Client: How does a nanobody grip a site where small nonpolar helix residues lie among lysines, an arginine and acid-rich loops? The target is a DUF1801 domain-containing protein from Bacillaceae.

Target sequence: MRLEAESPEEYVDKLPADWRRDQLLAVREKLLAHKAVKEEMEHGMLMYRIGMTRLFHVSVQKAYVSVYAGCIAKVDPEKKLLQDFSVGKSCIRIGRSIQLDETGLPQFIAAAVAKARRGEDVGC

Starting nanobody, numbered sequentially like the target: QVQLQESGGGLVQAGGSLRLSCVASGRTSGEYVDVWFRQAPGKERKFVAAILDGIISYAESVKGRFTISRDNAKNTVHLQMNSLKPEDTAVYYCHSLDVDESEDYWGKGTQVTVSS

This is the structural model for those sequences.
Amino acid sequence: MRLEAESPEEYVDKLPADWRRDQLLAVREKLLAHKAVKEEMEHGMLMYRIGMTRLFHVSVQKAYVSVYAGCIAKVDPEKKLLQDFSVGKSCIRIGRSIQLDETGLPQFIAAAVAKARRGEDVGC
Amino acid sequence: QVQLQESGGGLVQAGGSLRLSCVASGRTSGEYVDVWFRQAPGKERKFVAAILDGIISYAESVKGRFTISRDNAKNTVHLQMNSLKPEDTAVYYCHSLDVDESEDYWGKGTQVTVSS
């Protein structure tokens, strides 16, 4: 869901108060736990970068929360960290019942951040 | 070349404990995501626990009973399994993801059998 928002805080404030907002906030918490990560608005979504490298875009959709993660196989080639998610080439879909700390997603995020801090490209 | 070897499996009564170890050899310096998976007969391999640089996750079914830890000096990952249940019966696999090289490594597995 793309919203007209000039800041991440405005974007979050405009979200419907339902489980999708809760899941987006949970993902946001995992991303912002990394001090090198900066959060901005881009293309109507939350965008996360290190320096000039864009790592993630996050938005609420009708049926799930989308995490766009560049080329997922560059970080998790066998997609075993993301076993609990519906996963495409660059999109991780987070459903209602997922508890993020009960999956490999925190480690996927940390691995992507580590690669970006070393100057490695994680995009397709 | 990275090789992973699990140990510590065996037969134990329900309520008991086991400690699994996974020794890695051939690792270079770098960052690794270490993961335990398990596979019950006729089932797909399922996530149990993961660790990267102090960031730890546990599957719901083992949370509060299992503890993952890493001994960097010995290149060993442990899984302490307490309050074991028959449902924990499976082959346990050690998995290591080399973050820098984007390479996955698997151990051969160790059998854990929990009798009622």

Consultant: It has to cover the nonpolar patches while accommodating the charges around them. Every structure and outcome here is computed, and none is measured. Replacements are always in the binder, each variant building on the best design so far, the parent sequence.

Client: Binder S29 has no steady contact, S102 hydrogen-bonds to target K115 and the K74 backbone, and D104 lies against target E78, near D76. With S29P, S102T and D104V, does the binder hold on any differently?

Consultant: Yes, it is predicted to lose hold badly, with no reliable pose. Proline may distort CDR1, but the three effects cannot be separated.

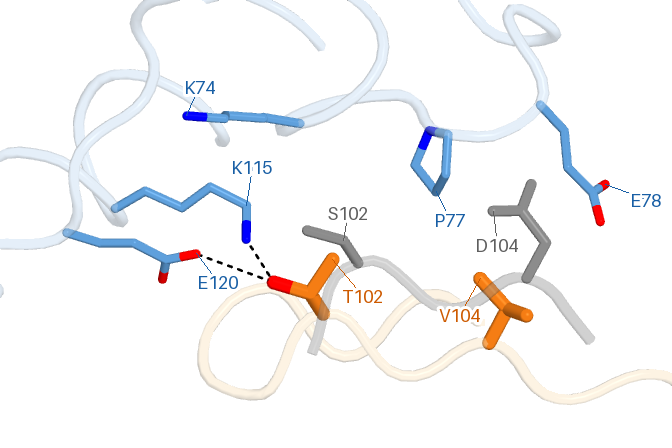
S102T and D104V near target K74, P77, E78 and K115, with old side chains gray, new ones orange and target residues blue. Each close-up shows one of several predicted models, with close polar atoms joined by dashes; a bond that most other predictions lack is treated as absent in the text.

Client: Binder Y58 grazes target D101 and E102. Does Y58W, with S102Y and D104S at those same CDR3 positions, weaken binding?

Consultant: Yes, predicted binding is much weaker, and the placement is uncertain. Tyrosine may be too bulky for serine's spot beside target K74.

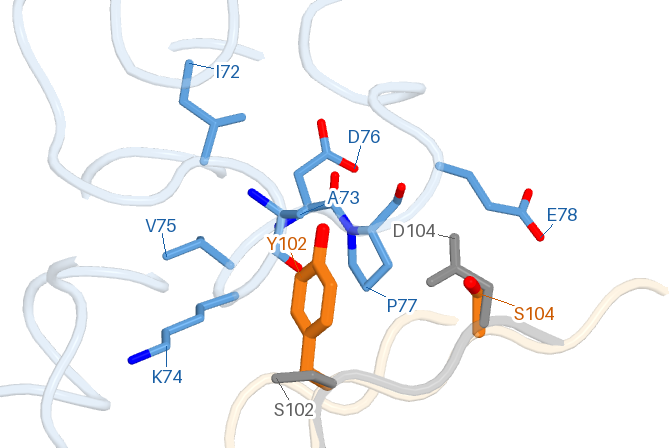
S102Y and D104S on the parent pose, with target K74, D76, P77 and E78.

Client: Binder A50 rests on target Q107, while S57 hydrogen-bonds to Q107 and the T103 backbone. Are A50L and S57D harmful or helpful?

Consultant: Very harmful, apparently: no dependable complex is predicted. Leucine could crowd target Q107, and aspartate brings negative charge toward an acidic loop.

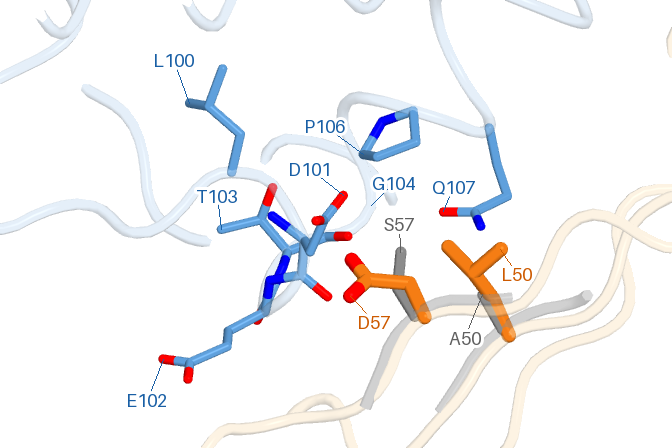
A50L and S57D on the parent pose, with target D101, E102, T103 and Q107.

Client: Binder E31 forms a salt bridge with target R118. How do you rate E31P, paired with S57M at that hydrogen-bonding serine?

Consultant: It hurts predicted binding greatly, leaving no trustworthy pose. Proline removes the charge and methionine the hydroxyl, so either could be responsible.

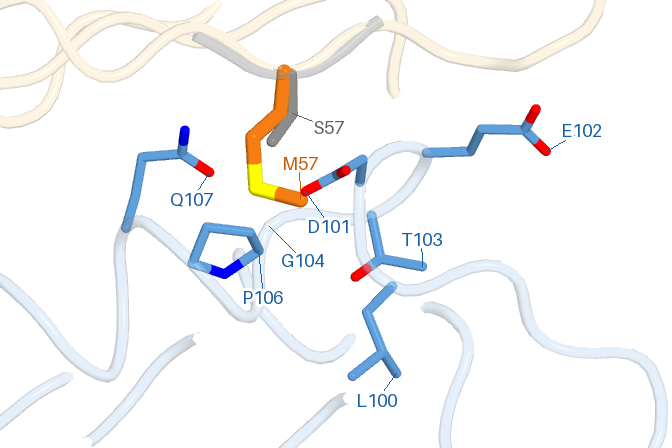
S57M on the parent pose, with target T103 and Q107.

Client: Binder V99 sits against target A111 and K115, its backbone bonding to that lysine, as the S102 side chain does. Do V99S and S102A change the grip?

Consultant: Yes, the modelled grip is far poorer, with no settled pose. Losing both nonpolar bulk and a hydroxyl around target K115 may explain it.

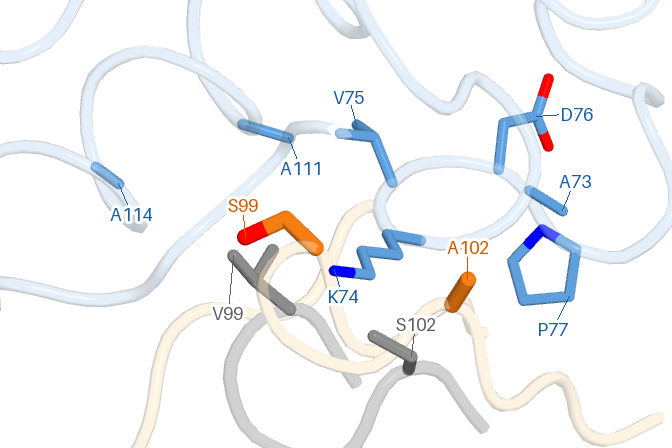
V99S and S102A on the parent pose, with target K74 and A111.

Client: Binder L97 skims target V75, P77 and L81; D100 pairs with target R118 but lies near E120. Do L97V and D100Q make a weaker binder?

Consultant: Yes, a far weaker one in prediction, without a convincing pose. Glutamine removes a repulsion but also the salt bridge, which may matter more; the shorter valine could contribute.

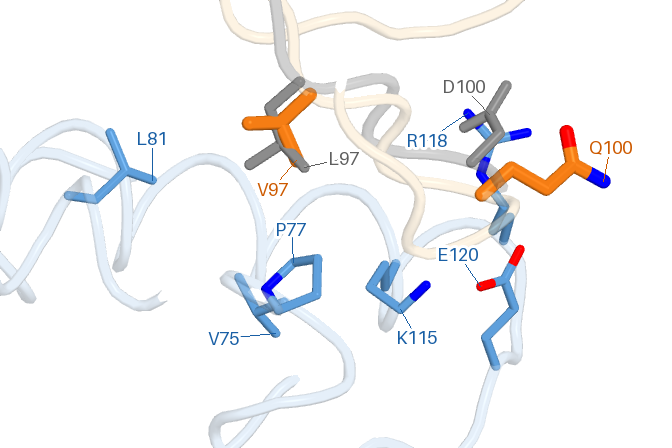
L97V and D100Q with target V75, P77, L81 and R118.

Client: Binder L52 covers target Q107, A110 and A111, and S102 links target K74 and K115. Are L52F and S102T harmful or helpful?

Consultant: Helpful, by the predictions, and this becomes the parent sequence. F52 also reaches target A114. T102 keeps both hydrogen bonds and adds packing on target K74 and P77, while binder L97 and V104's predecessor-free neighbourhood tightens, with L97 and D104 both meeting P77. Broader nonpolar coverage probably helps, though the credit cannot be divided.

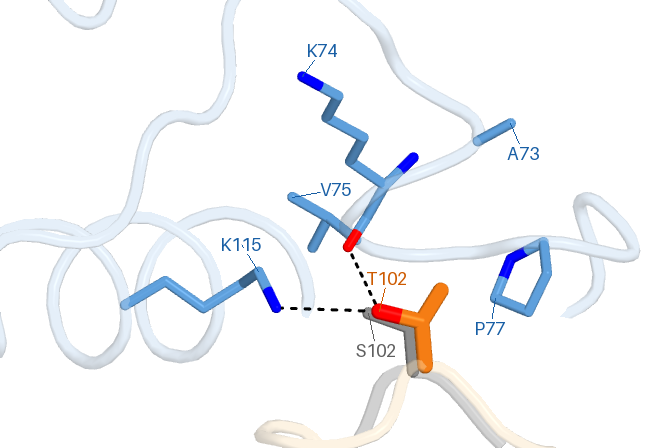
S102T with target K74, P77 and K115.

Client: Binder S57 now also bonds to the target D101 backbone, as does the backbone of Y58, while A59 brushes target E102. Your rating for S57P, Y58S and A59Y?

Consultant: They hurt severely in the model, which finds no reliable pose. Proline lacks the hydroxyl and may bend this hydrogen-bonded stretch.

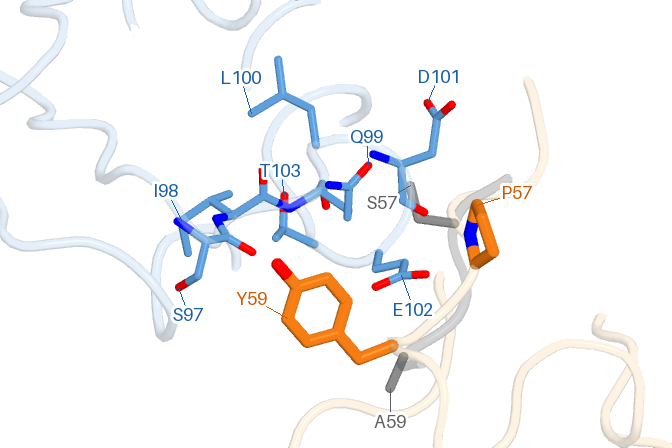
S57P and A59Y on the parent pose, with target D101, E102 and T103.

Client: Binder D53, G54 and E101 have no lasting target contacts. With D53G, G54S and E101R, is the hold any different?

Consultant: Yes, it is predicted to hold better, and all three enter the parent sequence. The new residues make no steady contacts either. Binder I55 gains packing on target Q107, and D100 is no longer close to target E120, but F52 loses target A114 and L97 eases off P77. Reduced negative charge or altered loop shape might help; the contacts give no clear explanation.

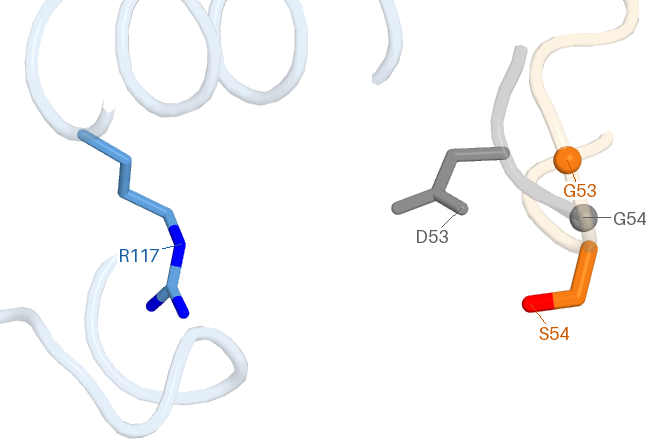
D53G and G54S with target R117.

Client: Binder E31 pairs with target R118, F52 covers target Q107, A110 and A111, and Y58 bonds to the target D101 backbone. Do E31Q, F52Y and Y58S weaken binding?

Consultant: Yes, predicted binding is much weaker. Y52 and S58 preserve those contacts, but Q31 loses the salt bridge and only grazes target A114. That makes the missing charge the likeliest cause.

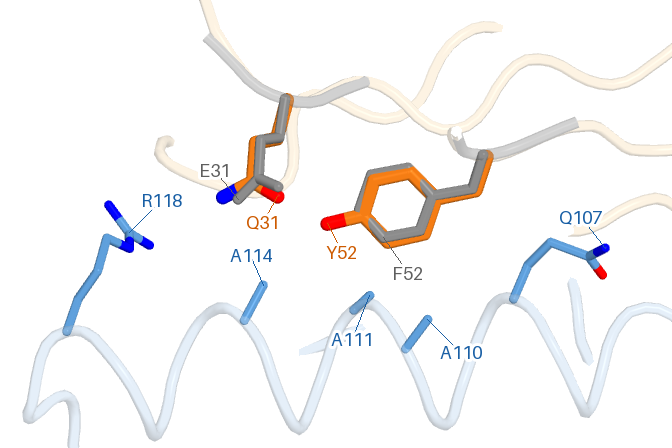
F52Y and E31Q with target Q107, A110, A111 and R118.

Client: Are Y58W and L97F harmful or helpful, given binder Y58's backbone bond and L97's light touch on target V75, P77 and L81?

Consultant: Strongly harmful, the model suggests, and the pose is uncertain. Either larger side chain may lack room.

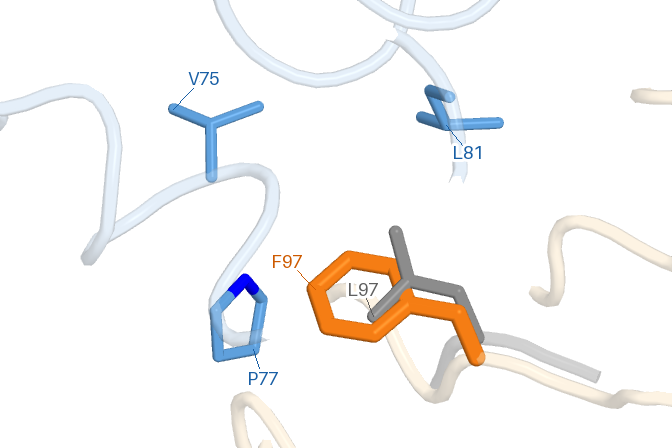
L97F with target V75, P77 and L81.

Client: Binder I55 lies on target P106 and Q107, its backbone bonding to Q107, and S57 bonds to target D101, T103 and Q107. How do I55V and S57L rate?

Consultant: They hurt predicted binding sharply, with no credible pose. Valine offers less surface, and leucine cannot supply serine's side-chain hydrogen bonds, both plausible costs.

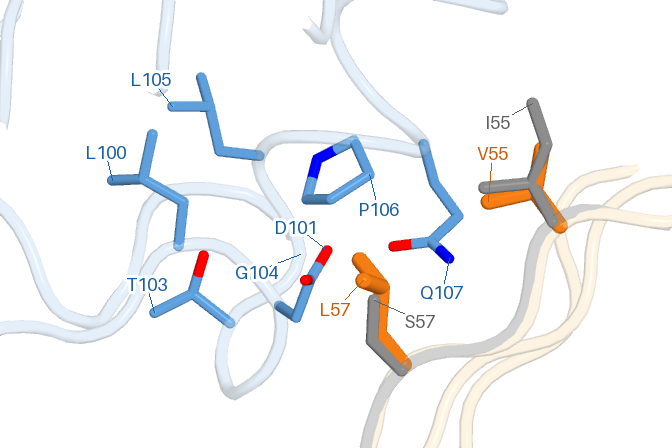
I55V and S57L on the parent pose, with target T103, P106 and Q107.

Client: Binder V35 and L97 both skim target L81, and V99 meets target A111 and K115. Do V35E, L97I and V99F alter the hold?

Consultant: Yes, the computed hold is far worse, with no dependable placement. A charge beside target L81 or a ring crowding A111 could explain it.

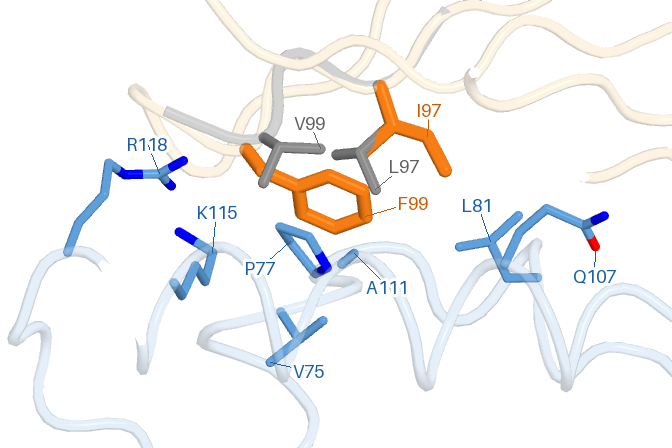
V99F and L97I on the parent pose, with target L81, A111 and K115.

Client: Does V99A alone, at that same contact with target A111 and K115, make a weaker binder?

Consultant: Yes, much weaker by prediction. Alanine still touches target A111 but loses both the packing and the backbone bond to K115. New contacts from binder H95, L97 and D100 do not compensate. Valine's branches probably seat the loop against the helix.

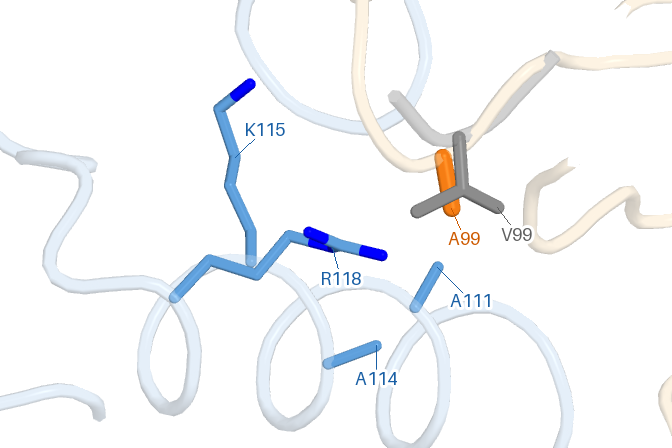
V99A with target A111 and K115.

Client: Binder E31 pairs with target R118, while Y58 and A59 border target D101 and E102. Are E31K, Y58F and A59L harmful or helpful?

Consultant: Very harmful, it seems, with no reliable complex predicted. Lysine would turn attraction to target R118 into repulsion, though the other replacements may contribute.

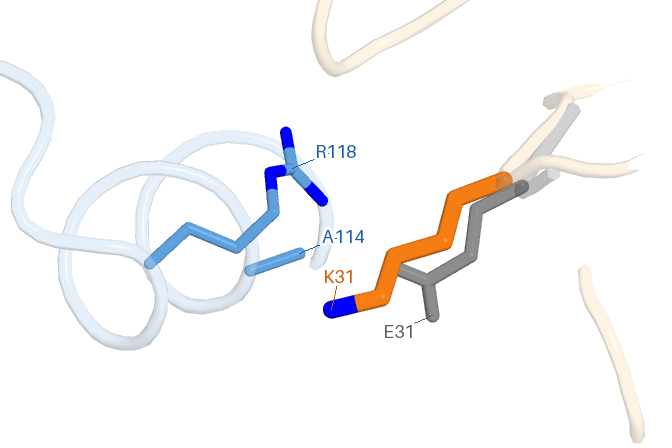
E31K on the parent pose, with target A114 and R118.

Client: Binder D104 lies against target E78, close to the like charge of D76. How do you rate D104V alone?

Consultant: It helps predicted binding and joins the parent sequence. Valine rests on target P77 and E78, and binder L97 gains contact with target D76. Trading repulsion for nonpolar packing is the likely reason. With D104V and S102T both now accepted, suspicion in the first variant falls on S29P, although the background differs.

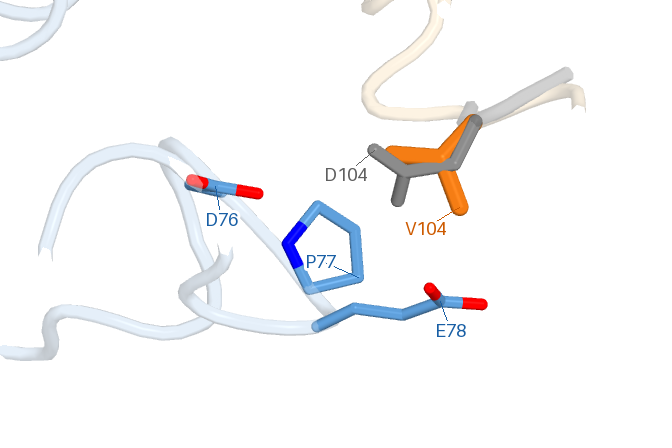
D104V with target D76, P77 and E78.

Client: Binder F52 covers target Q107, A110 and A111, and Y58 now only brushes target D101 and E102. Do F52H and Y58W change the grip?

Consultant: Yes, the predicted grip worsens greatly and the pose shifts. H52 moves to target A114 and W58 meets target K35, while binder V33, F37 and F47 lose contacts with target L81, K80 and Q83, respectively. Histidine may be too polar for the alanines, or tryptophan may displace the binder.

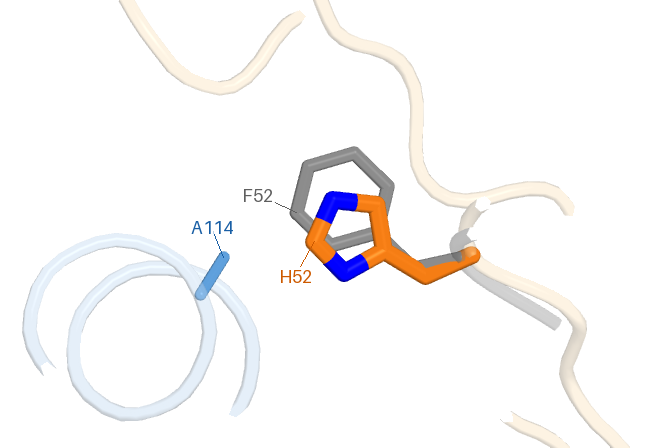
F52H with target A114, the earlier binder laid onto the new pose.

Client: Binder F52 has those same helix contacts, and V104 rests on target P77 and E78. Do the reversions F52L and V104D weaken binding?

Consultant: Yes, modelled binding is far weaker. L52 touches only target A110, D104 again faces the target's D76 and E78 charges, and binder V33 and L97 lose packing. Reduced coverage and restored repulsion probably combine.

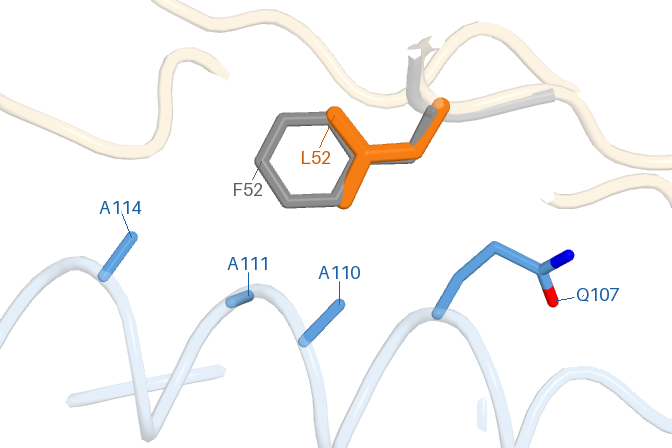
F52L with target Q107, A110, A111 and A114.

Client: Which design comes out best overall?

Consultant: The one carrying L52F, D53G, G54S, E101R, S102T and D104V. It is predicted to bind far better than the start, with a confidently modelled interface.

Final sequence: QVQLQESGGGLVQAGGSLRLSCVASGRTSGEYVDVWFRQAPGKERKFVAAIFGSIISYAESVKGRFTISRDNAKNTVHLQMNSLKPEDTAVYYCHSLDVDRTEVYWGKGTQVTVSS

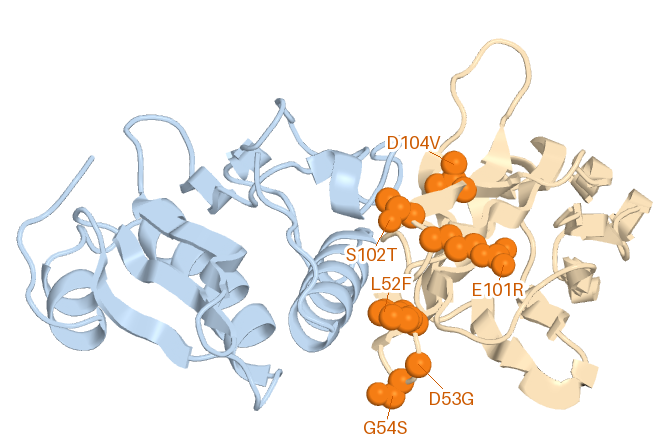
The final complex, with the target pale blue, the binder pale orange and the changed side chains as orange spheres.

Client: What does this target want from a binder?

Consultant: The predictions favor nonpolar cover for its helix: binder F52 over target Q107, A110 and A111, I55 on P106, and V99 against A111 and K115. They favor acids at binder 31 and 100 facing target R118, small hydroxyl side chains at binder 57 and 102, and valine at binder 104 beside the target's acidic loop. Binder framework residues F37, R45, F47 and W106 hold the region around target E78, K80 and Q83.

They disfavor shrinking binder V99 or placing an acid at 104, the two lessons isolated by single replacements. More tentatively, since the evidence comes from combinations, avoid losing the salt bridges to target R118 or replacing binder S57, Y58 or L97.